# Substitutions in a nanobody against a PqqD family protein

## The target and its site

The target was a PqqD family protein from Lachnospiraceae, and the sequence used may be one domain of it. The best-known members of this family bind a precursor peptide during the biosynthesis of the cofactor PQQ.

Target sequence: MSKYLNSDGYQREKKKYRIKPGYILREIAGEYVIVPVGAESKSPLENTVMAPNGSAVFIWKHFEEPSTLEDVVVQGMLEYDVTEDRMRRSVENFVTDALNYKILEEVE

The binder was a nanobody of 114 residues, numbered sequentially along the chain.

Starting nanobody: QVQLVESGGGLVQVGGSLRLSCVVSGSIKDEYQTGWYRQAPGKRREMVADISLADFTIYAGSVKGRFTISRDNAKKTSYLQMNNVKPEDTGVYYCRLALDKDYWGQGTQVTVSS

Modelled complex:
Amino acid sequence: MSKYLNSDGYQREKKKYRIKPGYILREIAGEYVIVPVGAESKSPLENTVMAPNGSAVFIWKHFEEPSTLEDVVVQGMLEYDVTEDRMRRSVENFVTDALNYKILEEVE
Amino acid sequence: QVQLVESGGGLVQVGGSLRLSCVVSGSIKDEYQTGWYRQAPGKRREMVADISLADFTIYAGSVKGRFTISRDNAKKTSYLQMNNVKPEDTGVYYCRLALDKDYWGQGTQVTVSS
Repeated sequence: MSKYLNSDGYQREKKKYRIKPGYILREIAGEYVIVPVGAESKSPLENTVMAPNGSAVFIWKHFEEPSTLEDVVVQGMLEYDVTEDRMRRSVENFVTDALNYKILEEVE
Repeated sequence: QVQLVESGGGLVQVGGSLRLSCVVSGSIKDEYQTGWYRQAPGKRREMVADISLADFTIYAGSVKGRFTISRDNAKKTSYLQMNNVKPEDTGVYYCRLALDKDYWGQGTQVTVSS
């Protein structure tokens, strides 16, 4: 396989992320809750109950399909009257938290 | 400099309710991670409820459906509403604020009597 780059030899692609298969968002009585299903019923969420709120629900829905942080930031600025810096922080916080909870995964 | 002041602890009967408050003083960002932890005698401090920086609400399974965490960002205050309390809820409850490091309150005692 040929390489396209030489001494700096590597070009990072923008990473895509998605909500891991096996986690779904359910709305119950106007509130959202994360439900692990199938094999993920024994996930890190087993002894906890977790719910995204506010803009986190919006960001979750935009990661239901593989997306980059940039794509979700752009969509968030169309939805909310906030600065790009504020929206980027929200998306970055979401990705950091969701990766830590093992409900979000990087995809190629 | 950041300080946390808890209030609302005390004696409560089994099946009763209690509301804890935590006021953050000092200069902090508009968004912050905050939560409630508890420690019973002879046990490790454990998470009870948390609101992550990304605004995820997380509860320990043992308090599911009985406790509710909320916050008022304008007042820099978080609340833990404890309903249908059980003897195992007895302990010292600590407010936590996660910024550049973890900040903890001094704790407030909750004692559930039968």

Everything reported here was computed: the structures are models, the outcomes are a model's estimate of how well each interface holds, and no binding was measured.

In the starting model, the nanobody lay against two neighbouring parts of the target. One was the strand Thr48 to Ala51, with the loop residues Asn47, Pro52 and Asn53 at its ends. The other was a helical surface carrying Asn93, Phe94, Asp97 and Tyr101. CDR2 made most of the contacts. The backbones of nanobody residues Thr57, Tyr59 and Gly61 hydrogen-bonded to those of target Ala51, Val49 and Asn47, while Phe56 packed on Met50, Pro52, Phe94 and Tyr101. In CDR1, Glu31 formed a salt bridge with target Arg86.

This nanobody was the first reference. Each design below was built on the reference of the moment and replaced it only if predicted to be better. Every design combined at least two substitutions, so credit or blame can rarely be given to one alone.

## p.Ser52Tyr and p.Thr57Asn

The first design carried p.Ser52Tyr and p.Thr57Asn, both in CDR2, and was predicted to weaken binding severely; the reference stayed. Ser52 had hydrogen-bonded to target Asp97, and Thr57 to Ala51 and Asn53. The model gave no reliable pose for the new pair, so their contacts cannot be read. The much bulkier Tyr52 may have fitted poorly beside the helix.

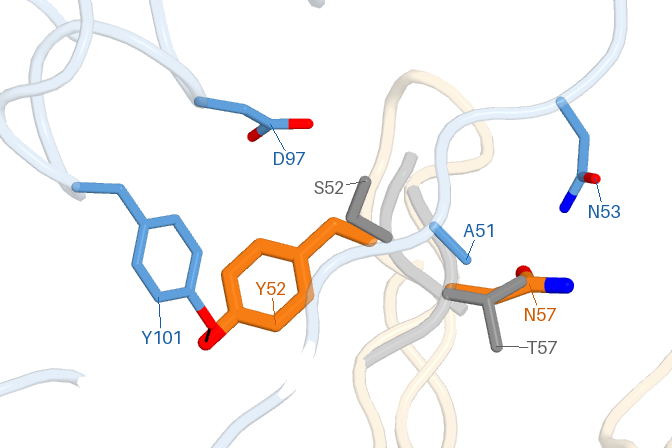
Close-up of p.Ser52Tyr and p.Thr57Asn, with the old side chains in gray, the new ones in orange and target residues Ala51, Asn53, Asp97 and Tyr101 in blue. Only one of the repeated predictions is pictured each time, with dashes for its possible hydrogen bonds; the description keeps to bonds found in a majority of the models.

## p.Asp30Glu and p.Leu53Ile

With p.Asp30Glu in CDR1 and p.Leu53Ile in CDR2, the design came out ahead in the prediction and became the reference. Asp30 had made no lasting contact, whereas Glu30 formed a salt bridge with target Arg86. Residue 53 packed on Asn93 before and after. The longer acidic side chain, better able to reach the arginine, is a plausible reason for the gain.

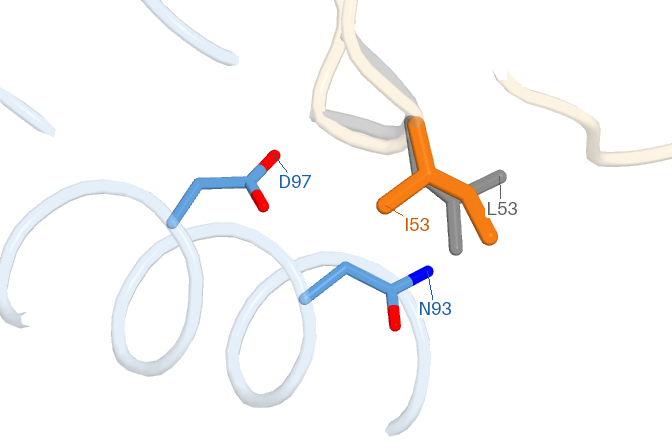
Close-up of p.Leu53Ile beside target residues Asn93 and Asp97.

## p.Ser52Asp and p.Ile58Val

Substitutions p.Ser52Asp and p.Ile58Val, both in CDR2, were together predicted to be strongly deleterious, and the reference was kept. Ser52 had hydrogen-bonded to Asp97, and Ile58 had packed on Thr48, Met50 and Tyr101. No dependable pose was returned for the variant. An aspartate at 52 would probably have been repelled by the like charge of target Asp97.

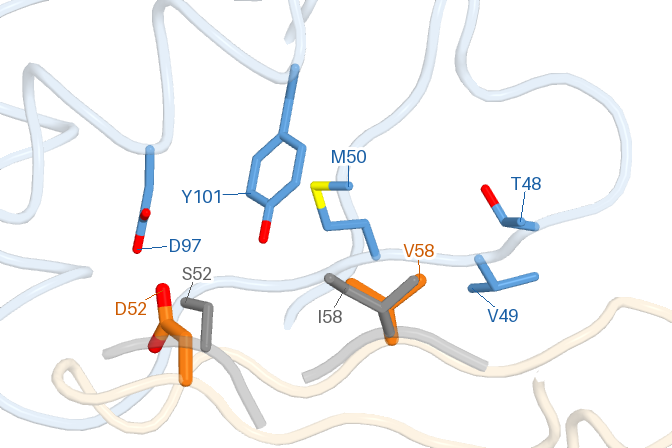
Close-up of p.Ser52Asp and p.Ile58Val, laid onto the earlier design's pose, with target residues Thr48, Val49, Met50, Asp97 and Tyr101.

## p.Ser52His and p.Phe56Met

The next design paired p.Ser52His with p.Phe56Met and was expected to hurt binding badly, so it was not carried forward. In the reference, Phe56 reached widely across the target, from Ile34 and Met50 to Phe94, Tyr101 and Ile103. The model could not place the altered interface with confidence. Losing the aromatic ring and the small polar Ser52 together may have been too much, though neither effect can be separated.

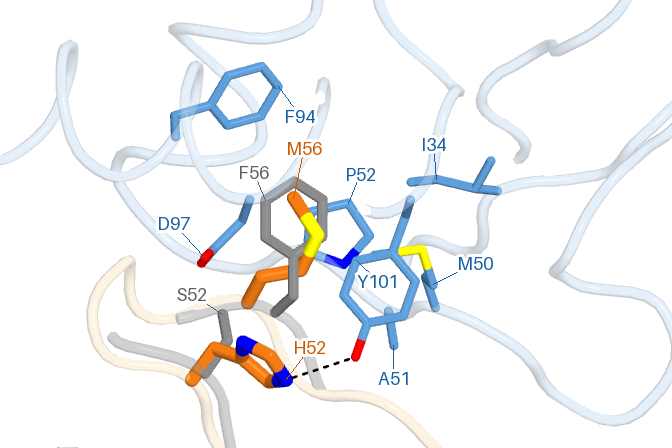
Close-up of p.Ser52His and p.Phe56Met, with target residues Ile34, Met50, Ala51, Pro52, Phe94, Asp97 and Tyr101.

## p.Phe56Ile and p.Tyr59Trp

For p.Phe56Ile with p.Tyr59Trp, the prediction was neutral, and the reference did not change. Ile56 kept its packing on Met50, Pro52 and Phe94 but lost the outer contacts of the larger phenylalanine. Trp59 retained the backbone pairing with Val49 and added packing on Val49 and Ala51. The new aromatic contacts perhaps offset those given up at 56.

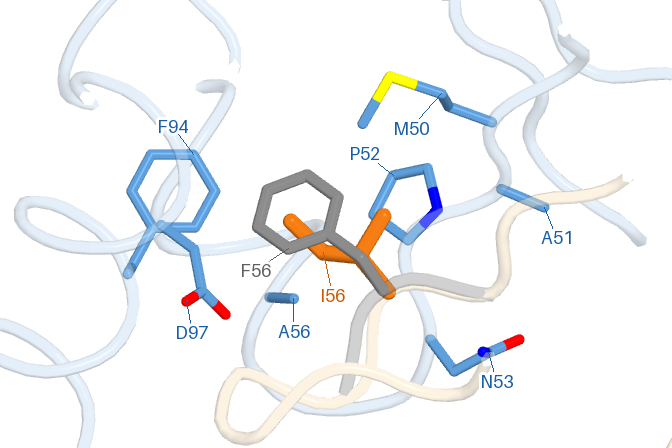
Close-up of p.Phe56Ile, with target residues Met50, Ala51, Pro52, Asn53, Ala56, Phe94 and Asp97.

## p.Ile53Leu, p.Asp55Ser and p.Phe56Ile

Three adjoining CDR2 substitutions, p.Ile53Leu, p.Asp55Ser and p.Phe56Ile, were predicted to be harmful, and the reference stood. Leu53 gained packing on Thr96 and a backbone hydrogen bond to Asp97. Against that, Ser55 lost the hydrogen bonds Asp55 had made with target Asn53, and Ile56 packed only on Met50 and Pro52. These losses probably outweighed the gains at 53.

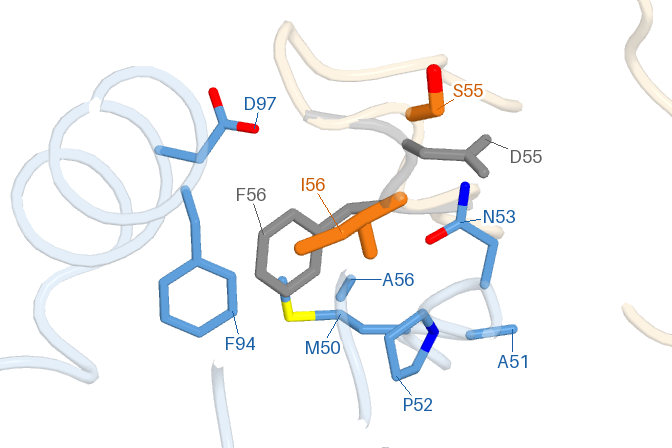
Close-up of p.Asp55Ser and p.Phe56Ile, with target residues Met50, Ala51, Pro52, Asn53, Ala56, Phe94 and Asp97.

## p.Ser52Leu and p.Thr57Lys

Combining p.Ser52Leu with p.Thr57Lys was predicted to strengthen binding, and this design became the new reference. Leu52 exchanged the hydrogen bond to Asp97 for packing on Asp97 and Tyr101, and neighbouring Ile53 now packed on Thr96 and Asp97 as well. Lys57 kept its backbone pairing with Ala51 but lost the side-chain hydrogen bonds of Thr57. A greasy side chain against the tyrosine ring likely helped; what the lysine contributed is not visible in the contacts.

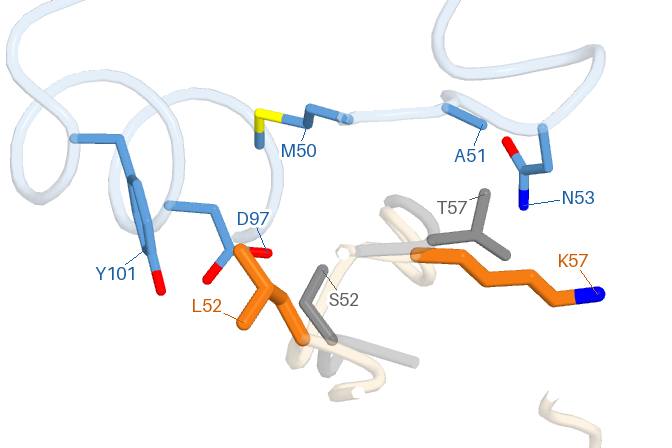
Close-up of p.Ser52Leu and p.Thr57Lys, with target residues Met50, Ala51, Asn53, Asp97 and Tyr101.

## p.Glu31Ile and p.Phe56Val

The design with p.Glu31Ile in CDR1 and p.Phe56Val in CDR2 fell far behind in the prediction and was set aside. Glu31 had formed a salt bridge with target Arg89 and a hydrogen bond to Asn93; Ile31 kept only a faint contact with Asn93. Val56 packed on Met50 and Pro52 but no longer on Ile34, Ala56, Phe94 or Asp97. An uncharged, non-polar residue facing an arginine is a likely part of the cause.

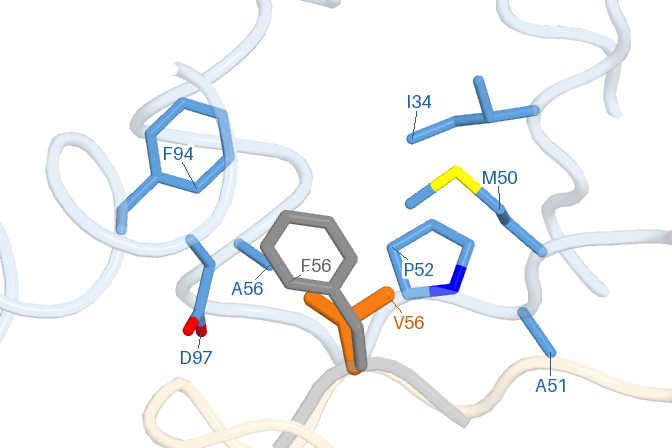
Close-up of p.Phe56Val, with target residues Ile34, Met50, Ala51, Pro52, Ala56, Phe94 and Asp97.

## p.Ile53Leu and p.Lys57Glu

Here p.Ile53Leu and p.Lys57Glu were jointly predicted to be highly deleterious, leaving the reference in place. Leu53 held its packing on Asn93 and its backbone hydrogen bond to Asp97 but lost its packing on Thr96 and Asp97. Glu57 even gained a hydrogen bond to Asn53, while Asp55 lost its own to the same residue. The reversed charge at 57 may have been unfavourable, but the contacts do not settle it.

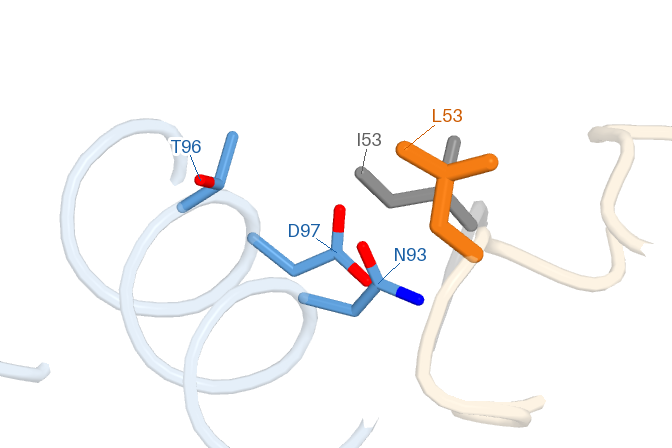
Close-up of p.Ile53Leu, with target residues Asn93, Thr96 and Asp97.

## p.Glu30Asp, p.Ile53Tyr and p.Lys57Leu

A design with p.Glu30Asp, p.Ile53Tyr and p.Lys57Leu was predicted to be much worse than the reference, which therefore remained. Glu30, by now in a salt bridge with Arg89, became an aspartate without a stable partner. Tyr53 kept Asn93 and Asp97 but not Thr96, and Leu57 preserved only the backbone pairing already present. The shorter acid at 30 probably could not span the distance to the arginine.

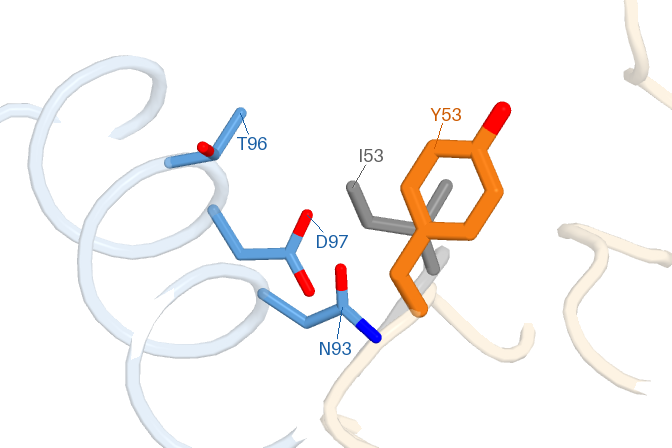
Close-up of p.Ile53Tyr, with target residues Asn93, Thr96 and Asp97.

## p.Ala54Ser, p.Phe56Ile and p.Ile58Val

The trio p.Ala54Ser, p.Phe56Ile and p.Ile58Val, all in CDR2, was predicted to be beneficial and supplied the next reference. Ser54 kept every contact of Ala54 with Asn93, Phe94 and Asp97 and added a side-chain hydrogen bond to Asp97. Ile56 still packed on Met50, Pro52, Ala56 and Phe94, and Val58 on Met50 and Tyr101, each with slightly less reach than before. The extra hydrogen bond is the most visible reason for the gain.

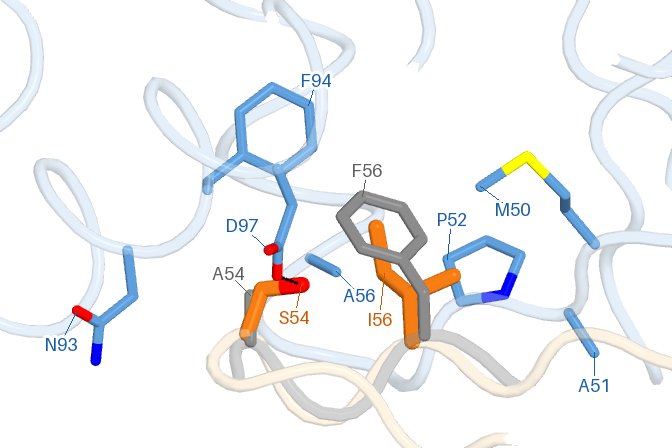
Close-up of p.Ala54Ser and p.Phe56Ile, with target residues Met50, Ala51, Pro52, Ala56, Asn93, Phe94 and Asp97.

## p.Ser54Leu, p.Asp55Asn and p.Ile56Ala

With p.Ser54Leu, p.Asp55Asn and p.Ile56Ala in place, binding was predicted to weaken drastically, and the reference was retained. The reference had hydrogen bonds from Ser54 to Asp97 and from Asp55 to Asn53, plus the packing of Ile56. The modelled pose was too uncertain to show what replaced them. Leucine cannot hydrogen-bond through its side chain and alanine offers little to pack, which may account for the drop.

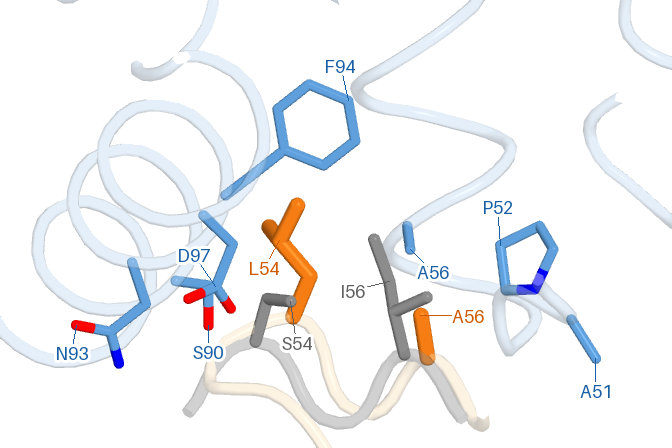
Close-up of p.Ser54Leu and p.Ile56Ala, laid onto the earlier design's pose, with target residues Ala51, Pro52, Ala56, Ser90, Asn93, Phe94 and Asp97.

## p.Asp50Asn and p.Leu52Val

Both substitutions in this design, p.Asp50Asn and p.Leu52Val, lay in CDR2, and the pair came out behind in the prediction; the reference held. Residue 50 touched Tyr101 only lightly in either form, and Val52 still packed on Asp97 and Tyr101. Nanobody Lys64 even gained a salt bridge with the target's Glu31. The contacts therefore do not explain the loss.

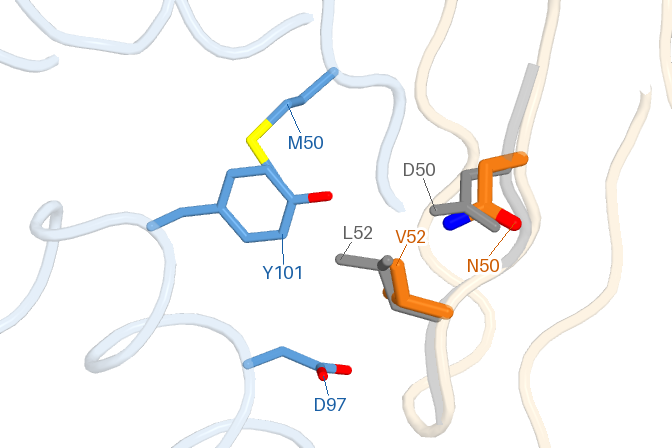
Close-up of p.Asp50Asn and p.Leu52Val, with target residues Met50, Asp97 and Tyr101.

## p.Leu52Arg, p.Lys57Val and p.Tyr59Met

Together, p.Leu52Arg, p.Lys57Val and p.Tyr59Met were expected to hurt binding greatly, and the reference was not replaced. Arg52 did form a salt bridge with Asp97 and packed on Tyr101, and residues 57 and 59 kept their backbone pairings. However, Ile53 lost its packing on Thr96 and its backbone hydrogen bond to Asp97. The new salt bridge seems not to have repaid that disturbance.

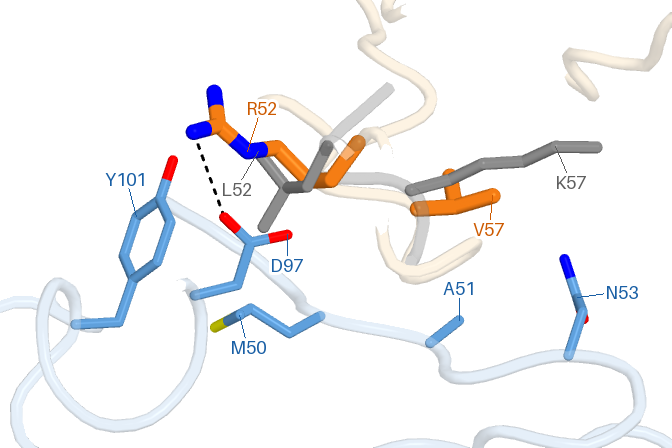
Close-up of p.Leu52Arg and p.Lys57Val, with target residues Met50, Ala51, Asn53, Asp97 and Tyr101.

## p.Lys57Ile and p.Tyr59Phe

Substitutions p.Lys57Ile and p.Tyr59Phe were predicted to be deleterious as a pair, so the reference stayed as it was. Both residues kept their backbone hydrogen bonds, to Ala51 and Val49. Elsewhere, Val58 gained packing on Thr48 and Ile56 lost its contact with Ala56. Such small shifts give no clear reason for the result.

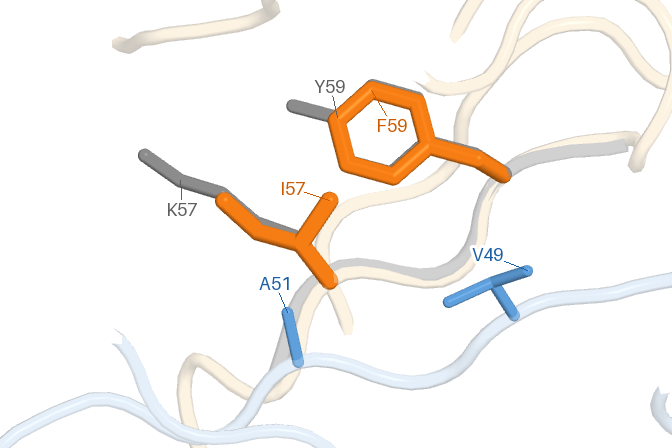
Close-up of p.Lys57Ile and p.Tyr59Phe, with target residues Val49 and Ala51.

## p.Asp55Ala and p.Ile56Phe

The design joining p.Asp55Ala to p.Ile56Phe was predicted to be severely harmful and was not adopted. Phe56 packed on the same four residues as Ile56: Met50, Pro52, Ala56 and Phe94. Ala55, by contrast, only grazed Asn53, where Asp55 had hydrogen-bonded, and Ile53 lost its packing on Thr96. Alanine's inability to hydrogen-bond through its side chain probably contributed.

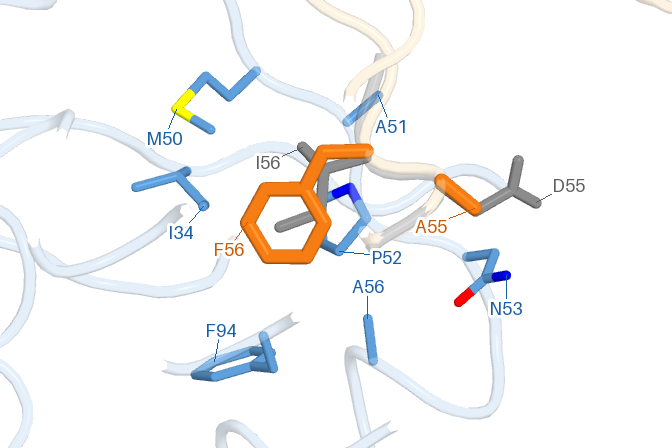
Close-up of p.Asp55Ala and p.Ile56Phe, with target residues Ile34, Met50, Ala51, Pro52, Asn53, Ala56 and Phe94.

## p.Ile53Gly, p.Ser54Pro and p.Asp55Asn

Three consecutive substitutions, p.Ile53Gly, p.Ser54Pro and p.Asp55Asn, were predicted to weaken binding very strongly, and the reference persisted. They replaced the residues that had met Asn93, Phe94, Thr96 and Asp97 on the helix and Asn53 in the loop. No trustworthy pose emerged. Glycine has no side chain to pack and proline no hydroxyl to hydrogen-bond, so lost helix contacts are a reasonable inference.

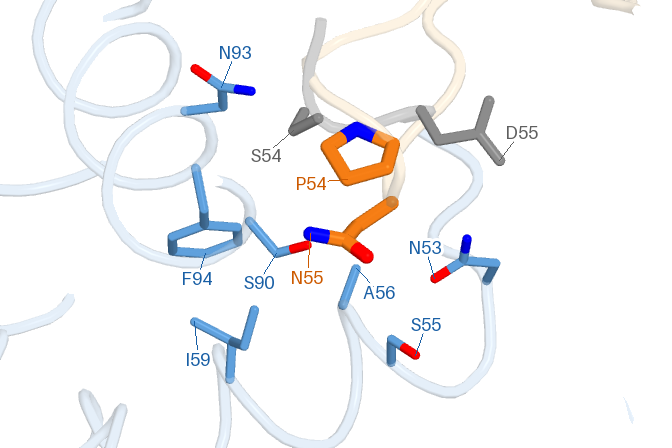
Close-up of p.Ser54Pro and p.Asp55Asn, with target residues Asn53, Ser55, Ala56, Ile59, Ser90, Asn93 and Phe94.

## p.Glu31Gln and p.Lys101Gly

Finally, p.Glu31Gln in CDR1 and p.Lys101Gly in CDR3 were predicted to be harmless but no improvement, and the reference was unchanged. Gln31 gave up the salt bridge with Arg89 yet packed on it and hydrogen-bonded to Asn93. Residue 101 had no lasting contact in either form, and Asp55 lost its hydrogen bond to Asn53. The polar glutamine probably made up for much of the missing charge.

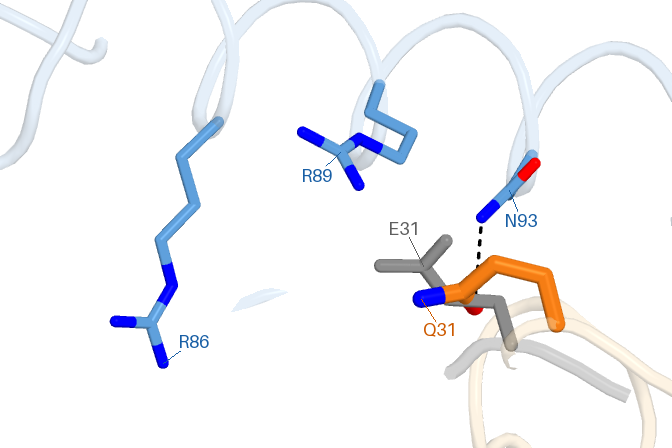
Close-up of p.Glu31Gln, with target residues Arg86, Arg89 and Asn93.

## The best design overall

The best design was the reference set by p.Ala54Ser, p.Phe56Ile and p.Ile58Val, which also carried p.Asp30Glu, p.Leu53Ile, p.Ser52Leu and p.Thr57Lys. It was predicted to be far better than the starting nanobody, with a confidently modelled interface.

Sequence of the best design: QVQLVESGGGLVQVGGSLRLSCVVSGSIKEEYQTGWYRQAPGKRREMVADILISDIKVYAGSVKGRFTISRDNAKKTSYLQMNNVKPEDTGVYYCRLALDKDYWGQGTQVTVSS

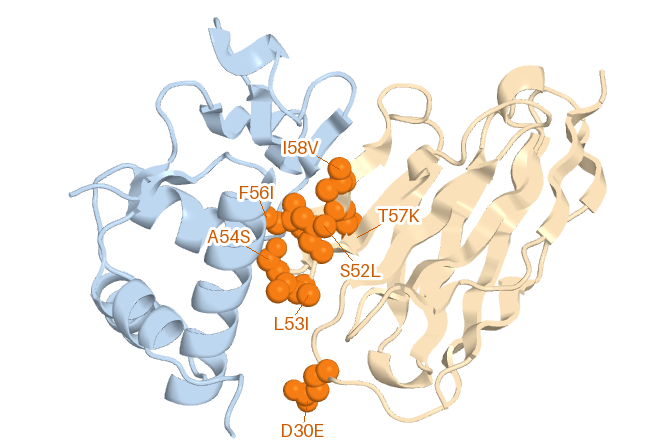
The whole complex of the best design, with the target in pale blue, the nanobody in pale orange and the side chains that differ from the start as orange spheres.

## What this target favours in a binder

The predictions favour a CDR2 that pairs with the target's strand through its backbone and fills the groove beside the helix with side chains of moderate size. The backbone pairings of residues 57, 59 and 61 recurred, but they were not sufficient: several poor designs kept those at 57 and 59.

At position 52, leucine against Asp97 and Tyr101 was favoured. Tyrosine, aspartate, histidine and arginine all appeared in much poorer designs, and valine in a moderately poorer one. Position 53 suited isoleucine, packed on Asn93, Thr96 and Asp97; leucine, tyrosine and glycine there all accompanied losses. Serine at 54 suited Asp97, whereas leucine and proline are best avoided. Aspartate at 55 is worth keeping beside Asn53, since serine, asparagine and alanine each came with a loss.

Position 56 needs a hydrophobic side chain with some bulk. Isoleucine served well in the best design, and phenylalanine was workable in earlier ones, while methionine, valine and alanine occurred only in much weaker designs. Valine at 58 was acceptable in the best setting. Lysine was favoured at 57 over glutamate, leucine, valine and isoleucine, for reasons the contacts do not reveal. At 59, tyrosine or tryptophan looked safer than phenylalanine or methionine.

In CDR1, the target's Arg86 and Arg89 favour glutamate at 30 and a glutamate or glutamine at 31, rather than a greasy residue. Because the substitutions always came in groups, these preferences are best read as tendencies, and single substitutions would be needed to confirm each one.